Refining an antibody against a MarR-type helix-turn-helix protein

The target is a bacterial protein from Pseudomonadota that contains a MarR-type helix-turn-helix domain, and the sequence used here may be only part of the full protein. The site is a mostly helical surface, rich in positively charged side chains, with some aromatic and nonpolar ones among them.

Target sequence: MTRLEIGVGSLKKAAAEFVKTAHALEKGATVRRREQLFFADMPTLLKTLTSERWRMVEHLKRNGPLSINALARQLGRNYKNVHGDVRRLMEIGLVERLEDGRIRVPYSSIIAELKMAA

The binder is an antibody Fv, made of paired heavy-chain and light-chain variable domains.

Starting design: VH: QVQLVQSGAEVKKPGASVKVSCKASGYTFTDHVLNWVRQAPGQGLEWMGWIFPGDGQTNYAQKVQGRVTMTADTSTSTAYMDLRSLRSDDTAVYYCARFYDWDSPPDDPNGDVWGQGTTVTVSS VL: DIVMTQTPLSLSVTPGQPASISCKSSQSLEDDDDFTYFYWYLQKPGQPPQLLIYEVSNRFSGVPDRFSGSGSGTDFTLKISRVEAEDVGIYYCMQDSQDSSTFGQGTKVEIK

Backbone model:
Amino acid sequence: MTRLEIGVGSLKKAAAEFVKTAHALEKGATVRRREQLFFADMPTLLKTLTSERWRMVEHLKRNGPLSINALARQLGRNYKNVHGDVRRLMEIGLVERLEDGRIRVPYSSIIAELKMAA
Amino acid sequence: QVQLVQSGAEVKKPGASVKVSCKASGYTFTDHVLNWVRQAPGQGLEWMGWIFPGDGQTNYAQKVQGRVTMTADTSTSTAYMDLRSLRSDDTAVYYCARFYDWDSPPDDPNGDVWGQGTTVTVSS
Amino acid sequence: DIVMTQTPLSLSVTPGQPASISCKSSQSLEDDDDFTYFYWYLQKPGQPPQLLIYEVSNRFSGVPDRFSGSGSGTDFTLKISRVEAEDVGIYYCMQDSQDSSTFGQGTKVEIK
Repeated sequence: MTRLEIGVGSLKKAAAEFVKTAHALEKGATVRRREQLFFADMPTLLKTLTSERWRMVEHLKRNGPLSINALARQLGRNYKNVHGDVRRLMEIGLVERLEDGRIRVPYSSIIAELKMAA
Repeated sequence: QVQLVQSGAEVKKPGASVKVSCKASGYTFTDHVLNWVRQAPGQGLEWMGWIFPGDGQTNYAQKVQGRVTMTADTSTSTAYMDLRSLRSDDTAVYYCARFYDWDSPPDDPNGDVWGQGTTVTVSS
Repeated sequence: DIVMTQTPLSLSVTPGQPASISCKSSQSLEDDDDFTYFYWYLQKPGQPPQLLIYEVSNRFSGVPDRFSGSGSGTDFTLKISRVEAEDVGIYYCMQDSQDSSTFGQGTKVEIK
């Protein structure tokens, strides 16, 4: 059971979170494992996680594991376009391939958080 | 072993039609796009289109749009390319091919596979 | 449609010498995700084409390391570090976008 956190952040922010987790472990605190996917900025996030790709992730999480063929049919989309979207989603780790060739979203929950300065 | 085996040579007159078959084996026929490529004598390779046997979607090259129909029979794992209103410049070797796909294992020699080719001669 | 232009169209090479083939596309082959669907094929006499290089620079299974691919955007190059007799044939570049594919005109490589 793995939670994915999606957000916008810098390398310095990622390093600070690592130090904070290590410090908590040194004090004997229990730390739940989290997977993180951070983008440099909001334009990069939106270019990568388009509305169609997000709809695909939601569909696959609800109905997977699926073959790419089955996914394209259930989405009513062109196979080559779905195939290309899956390539990108696998590259960033939102989607994984099983040994039988089917694909799935490997997280029990996904949290997307956008923090804006007040 | 992935194989694409094509039908035999055809001789046709202008205005006729030809239907070339391509029987696939060694992979899940409905999971991969299949391309058709032709080569006129002494000429380069010309892409004609693709079919996705999983749902029958096709995309045709503009030069053959309106004259070509690509179909697939999933029960026999066989793809067909039907070219109508033949002209002498349709004389070529016709190939079916499964092009390399990013999700193929990197060391898989079956990641890119071509049929042996089918010679179609259009002459009066 | 994307046009693929190869130079030279014919190449005569002394055995053991290097060879280089250029391919230029009419538009960038990098997609929105920075993937580049560009390939090199060799067609030996009497045979179907066989894949040499996939996605610009990756050698296909069984391809000798004397073959190398490079390039980006619209400009791509195939190099053969030492041409051997078995390398004779016609070399094609190809782009394989999500909707269509296009081949270059071919480059005939001969041993002199």

Residues are numbered sequentially along each chain. Nothing here has been measured in an assay: the structures and all effects on binding are a model's predictions. Each variant is built on the best design so far and compared with it.

The first variant changes heavy-chain Phe52 to Asn. This CDR-H2 phenylalanine rests against the target's Asn69 and Tyr79. Predicted binding is weaker, so the starting design stays. The model cannot place the variant reliably, but a small polar amide is probably a poor replacement for the ring's broad nonpolar surface.

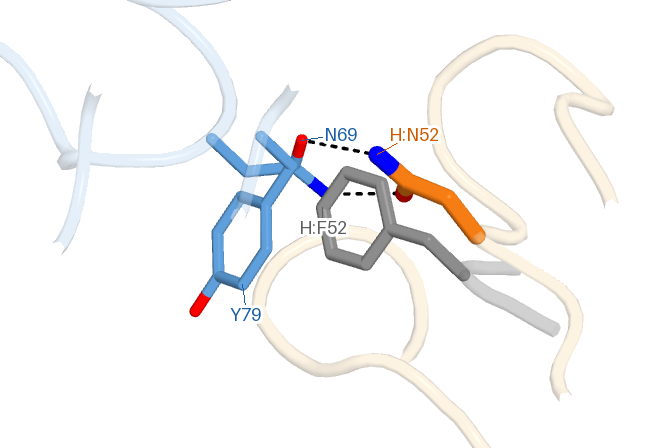
Heavy-chain Phe52 to Asn beside target Asn69 and Tyr79, with the old side chain in gray, the new one in orange and target residues in blue. The close-ups each come from a single predicted structure, whose polar contacts are dashed; the text follows the consensus of the predictions, so the two can differ.

In CDR-L1, the next substitution is light-chain Phe35 to Asp. The ring lies against target Arg87, Arg88 and Glu91. Computed binding goes down sharply, and Phe35 is retained. There is no trustworthy structure to inspect. An acid might seem suited to the arginines, but it likely gives up packing along their side chains and may also repel Glu91.

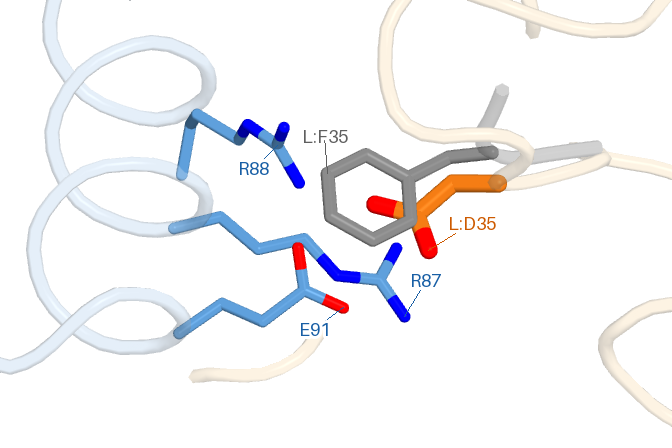
Light-chain Phe35 to Asp, overlaid on the earlier design's pose, with target Arg87, Arg88 and Glu91.

Light-chain Asp99 to Trp alters a CDR-L3 residue that only grazes target Lys80. The result is weaker predicted binding, and the substitution is dropped. The new contacts are uncertain. Tryptophan may be too bulky here, or the aspartate's charge may help near a positive surface even without close contact.

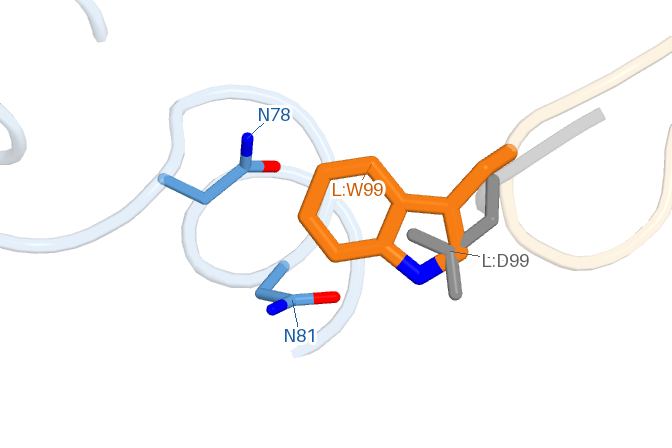
Light-chain Asp99 to Trp, shown with target Asn78 and Asn81.

Heavy-chain Asp101 to Ser changes a CDR-H3 residue that hydrogen-bonds to target His83. Computed binding goes up, making this the best design so far. Serine keeps the bond to His83, and nearby heavy-chain Asp103 gains a backbone hydrogen bond to target Arg97. Position 101 apparently needs no charge, and a smaller, neutral group may let the loop settle more comfortably.

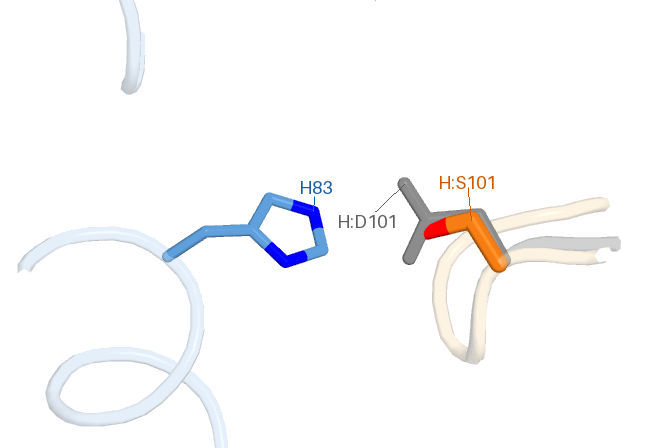
Heavy-chain Asp101 to Ser next to target His83.

The next variant pairs heavy-chain Phe52 to Met with light-chain Tyr37 to Asp. The phenylalanine contacts target Asn69 and Tyr79, while the CDR-L1 tyrosine hydrogen-bonds to target Arg87. Predicted binding is weaker, and the pair is set aside. Methionine keeps the ring's partners and Asp37 forms a salt bridge with Arg87, but heavy-chain Gly54 loses its backbone hydrogen bond to target Arg73. The salt bridge may not repay the cost of stripping water from the aspartate, though this variant cannot separate the two substitutions.

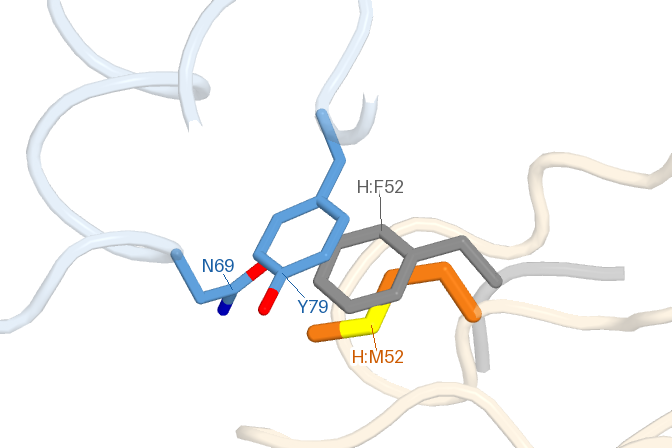
Heavy-chain Phe52 to Met with target Asn69 and Tyr79.

Heavy-chain Phe52 to Met then appears alongside heavy-chain Val33 to Leu. The CDR-H1 valine sits against target Tyr79 and Lys80, adjoining the phenylalanine's patch on Asn69 and Tyr79. This time predicted binding is stronger, and both substitutions are carried forward.

Leucine and methionine keep their predecessors' partners. Elsewhere, heavy-chain Trp102 now reaches target Ile68, and light-chain Gln98 regains the backbone hydrogen bond to target Lys80 that it had at the start. Heavy-chain Gly54 again loses its bond to target Arg73, and heavy-chain Gln57 stops packing against target Asn78. A larger leucine and a flexible methionine may fit well together around Tyr79, though neither can take sole credit. Because Met52 and the lost Gly54 bond are tolerated here, light-chain Asp37 becomes the likelier cause of the previous decline.

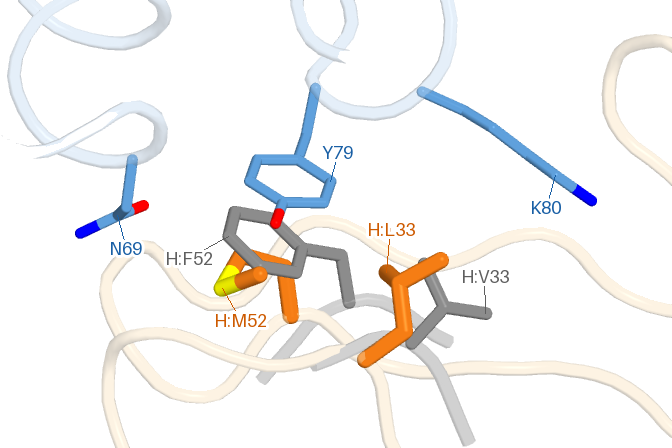
Heavy-chain Phe52 to Met and Val33 to Leu around target Asn69, Tyr79 and Lys80.

Another variant combines heavy-chain Gly54 to Met with light-chain Phe35 to Glu. The CDR-H2 glycine now only brushes target Asn69 and Arg73, and the phenylalanine leans on target Arg87 and Glu91. Computed binding goes down steeply, so neither substitution is kept. No reliable pose emerges. A second acid at position 35 echoes the earlier aspartate result, but replacing glycine could also crowd or strain its loop.

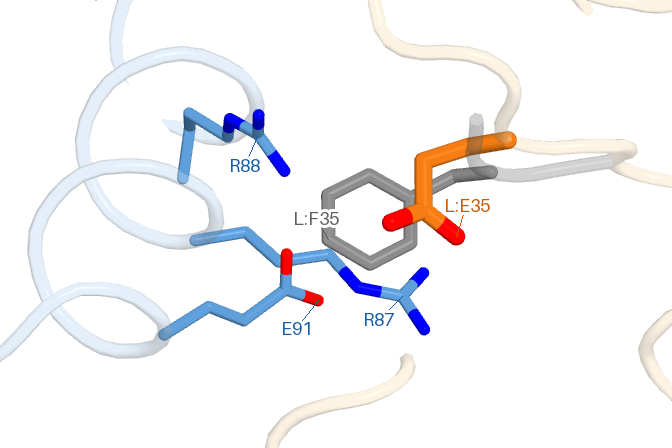
Light-chain Phe35 to Glu beside target Arg87, Arg88 and Glu91.

Three substitutions come together next: heavy-chain Asp55 to Asn, light-chain Ser97 to Gly and light-chain Gln98 to Val. Asp55, in CDR-H2, has only marginal contact with target Asn69 and Arg73. In CDR-L3, Ser97 skims target Lys80, while Gln98 makes a backbone hydrogen bond to it. Predicted binding is stronger, and this becomes the best design so far.

Asn55 hydrogen-bonds to the backbone of target Asn69 and lies against Arg73. Gly97 now supplies a backbone hydrogen bond to target Lys80, and Val98 packs against that lysine. Asparagine's amide can donate a hydrogen bond where aspartate cannot, and valine suits the hydrocarbon stretch of a lysine, so the gain could come from either loop or both.

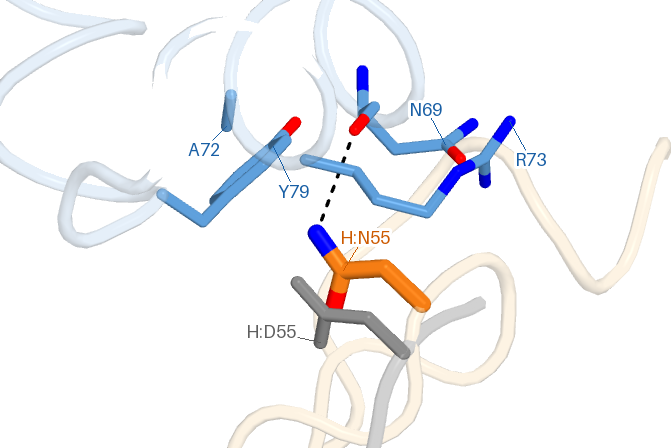
Heavy-chain Asp55 to Asn with target Asn69, Ala72, Arg73 and Tyr79.

The following variant carries heavy-chain Asp103 to Tyr, light-chain Asp33 to Glu and light-chain Phe35 to His. Asp103 hydrogen-bonds to target His83 and, through its backbone, Arg97. Asp33, in CDR-L1, forms salt bridges with target Arg53 and Arg88, and Phe35 covers target Arg87, Arg88 and Glu91. Predicted binding is far weaker, and all three are discarded. The model finds no dependable arrangement for the complex. Disturbing several established contacts at once may be too much, but no single substitution can be blamed.

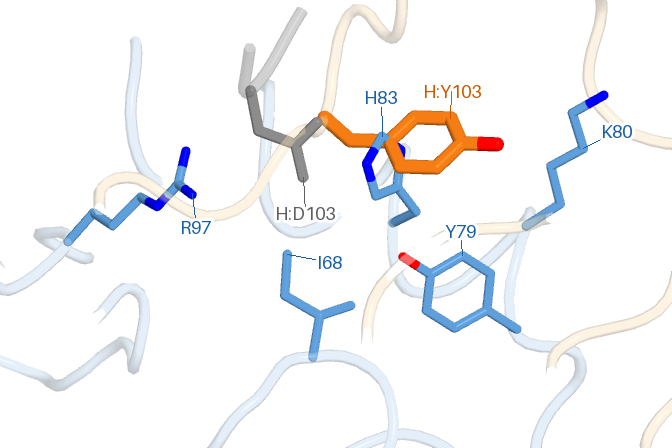
Heavy-chain Asp103 to Tyr, overlaid on the earlier design's pose, with target Ile68, Tyr79, Lys80, His83 and Arg97.

Heavy-chain Asp103 to Glu, made alone, lengthens the residue that bonds to target His83 and Arg97. Computed binding is essentially unchanged, and Asp103 stays. Glutamate preserves those hydrogen bonds and adds packing against the same residues. The extra contact may be offset by the cost of holding a more flexible side chain still.

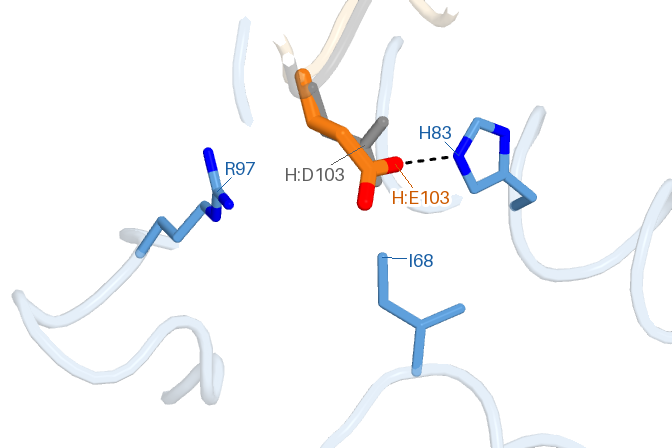
Heavy-chain Asp103 to Glu near target Ile68, His83 and Arg97.

Heavy-chain Gln57 to Asn shortens a CDR-H2 side chain by one carbon. At this stage the glutamine hydrogen-bonds to the backbone of target Arg77 and Tyr79 and again rests on Asn78. Computed binding goes down by a wide margin, so Gln57 remains. Asparagine keeps only the bond to Tyr79. It seems too short to span this stretch of the target, even though it carries the same amide group.

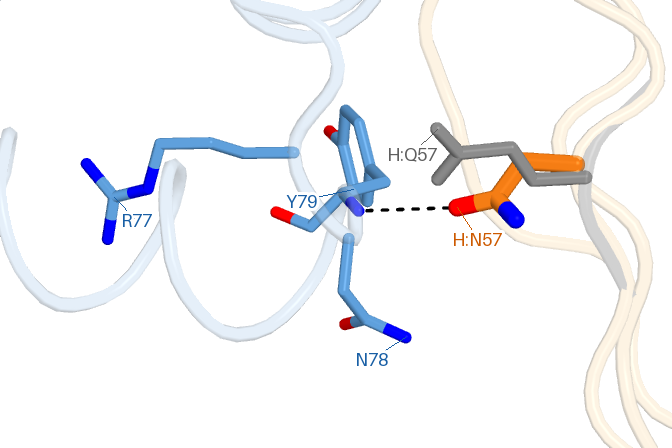
Heavy-chain Gln57 to Asn alongside target Arg77, Asn78 and Tyr79.

Light-chain Phe35 to Tyr adds a hydroxyl to the ring that lies on target Arg87, Arg88 and Glu91. Predicted binding holds about level, and the phenylalanine is kept. Tyrosine still packs against Arg87 and Glu91 and gains a hydrogen bond to Glu91, but it no longer packs against Arg88. These changes may roughly cancel, with the shared ring doing most of the work.

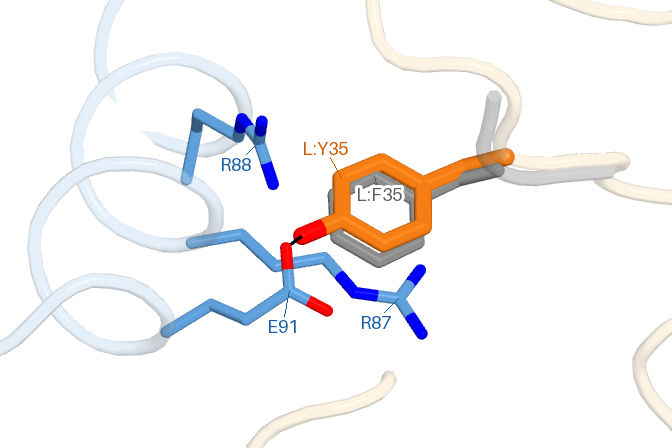
Light-chain Phe35 to Tyr with target Arg87, Arg88 and Glu91.

Heavy-chain Gly54 to His, heavy-chain Gln57 to Tyr and light-chain Asp33 to Tyr are tried as a set. Gly54 sits at the fringe of target Asn69 and Arg73, Gln57 engages target Arg77 through Tyr79, and Asp33 pairs with target Arg53 and Arg88. The variant has much weaker predicted binding and is not carried forward. Its placement is too uncertain to read contacts from. Bulky rings plausibly disrupt the glutamine's hydrogen bonds and remove the salt bridges, though each substitution's share is unknown.

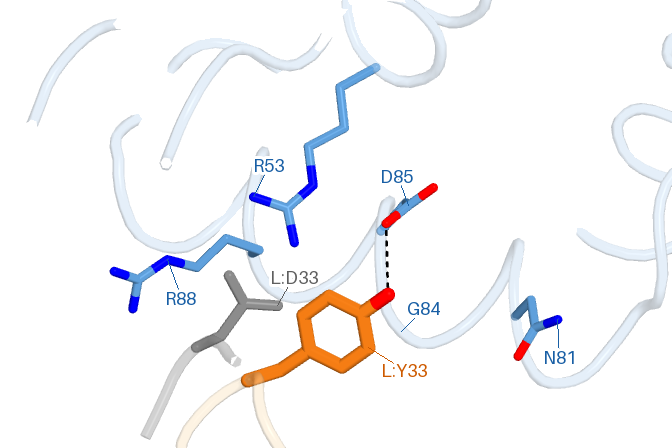
Light-chain Asp33 to Tyr among target Arg53, Asn81, Gly84, Asp85 and Arg88.

Heavy-chain Leu33 to Ser replaces the side chain nestled against target Tyr79 and Lys80. Computed binding goes down sharply, and leucine stays. The model gives no reliable pose, but serine is probably too small and polar to provide the packing that both valine and leucine offer.

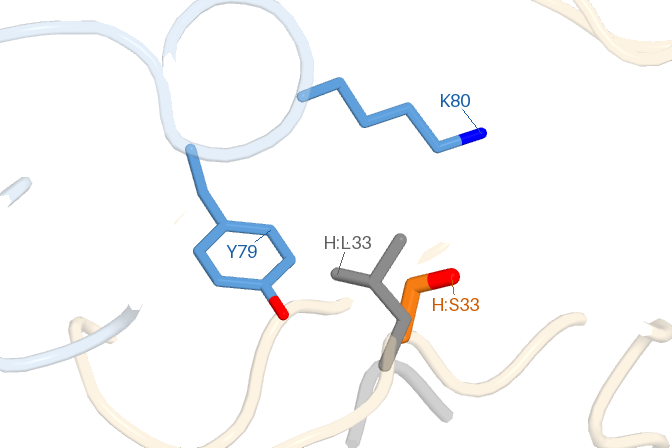
Heavy-chain Leu33 to Ser beside target Tyr79 and Lys80.

The best design overall carries heavy-chain Val33 to Leu, Phe52 to Met, Asp55 to Asn and Asp101 to Ser, together with light-chain Ser97 to Gly and Gln98 to Val. Its predicted binding is far stronger than that of the starting design, and its interface is modelled with confidence.

Final design: VH: QVQLVQSGAEVKKPGASVKVSCKASGYTFTDHLLNWVRQAPGQGLEWMGWIMPGNGQTNYAQKVQGRVTMTADTSTSTAYMDLRSLRSDDTAVYYCARFYSWDSPPDDPNGDVWGQGTTVTVSS VL: DIVMTQTPLSLSVTPGQPASISCKSSQSLEDDDDFTYFYWYLQKPGQPPQLLIYEVSNRFSGVPDRFSGSGSGTDFTLKISRVEAEDVGIYYCMQDGVDSSTFGQGTKVEIK

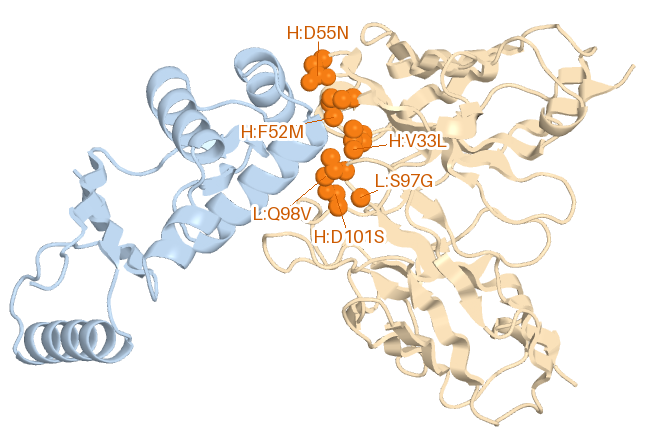
The whole final complex, with the target in pale blue, the binder in pale orange and side chains that differ from the start as orange spheres.

Against this target, the predictions favor nonpolar packing around its Tyr79 and Lys80, supplied by heavy-chain Leu33, Trp50 and Met52 and light-chain Val98. They also favor phenylalanine or tyrosine at light-chain position 35, against target Arg87 and Glu91. Heavy-chain Trp102 covers target Ile68, His83, Val86, Arg87 and Met90 and looks central, although no variant tests it.

Among polar contacts, the predictions favor glutamine's reach at heavy-chain position 57, serine over aspartate at 101 and either acid at 103, with asparagine at 55 as part of a favorable combination. Light-chain Asp33, Glu55 and Asp96 form salt bridges with the target's basic residues, and light-chain Tyr37 bonds to target Arg87, though none is tested alone.

The computed results argue against small polar residues at heavy-chain positions 33 and 52, a shorter amide at heavy-chain position 57, and acids in place of the light-chain rings at 35 and probably 37. Positive as this site is, its arginines and lysine appear to need packing partners as well as opposite charges.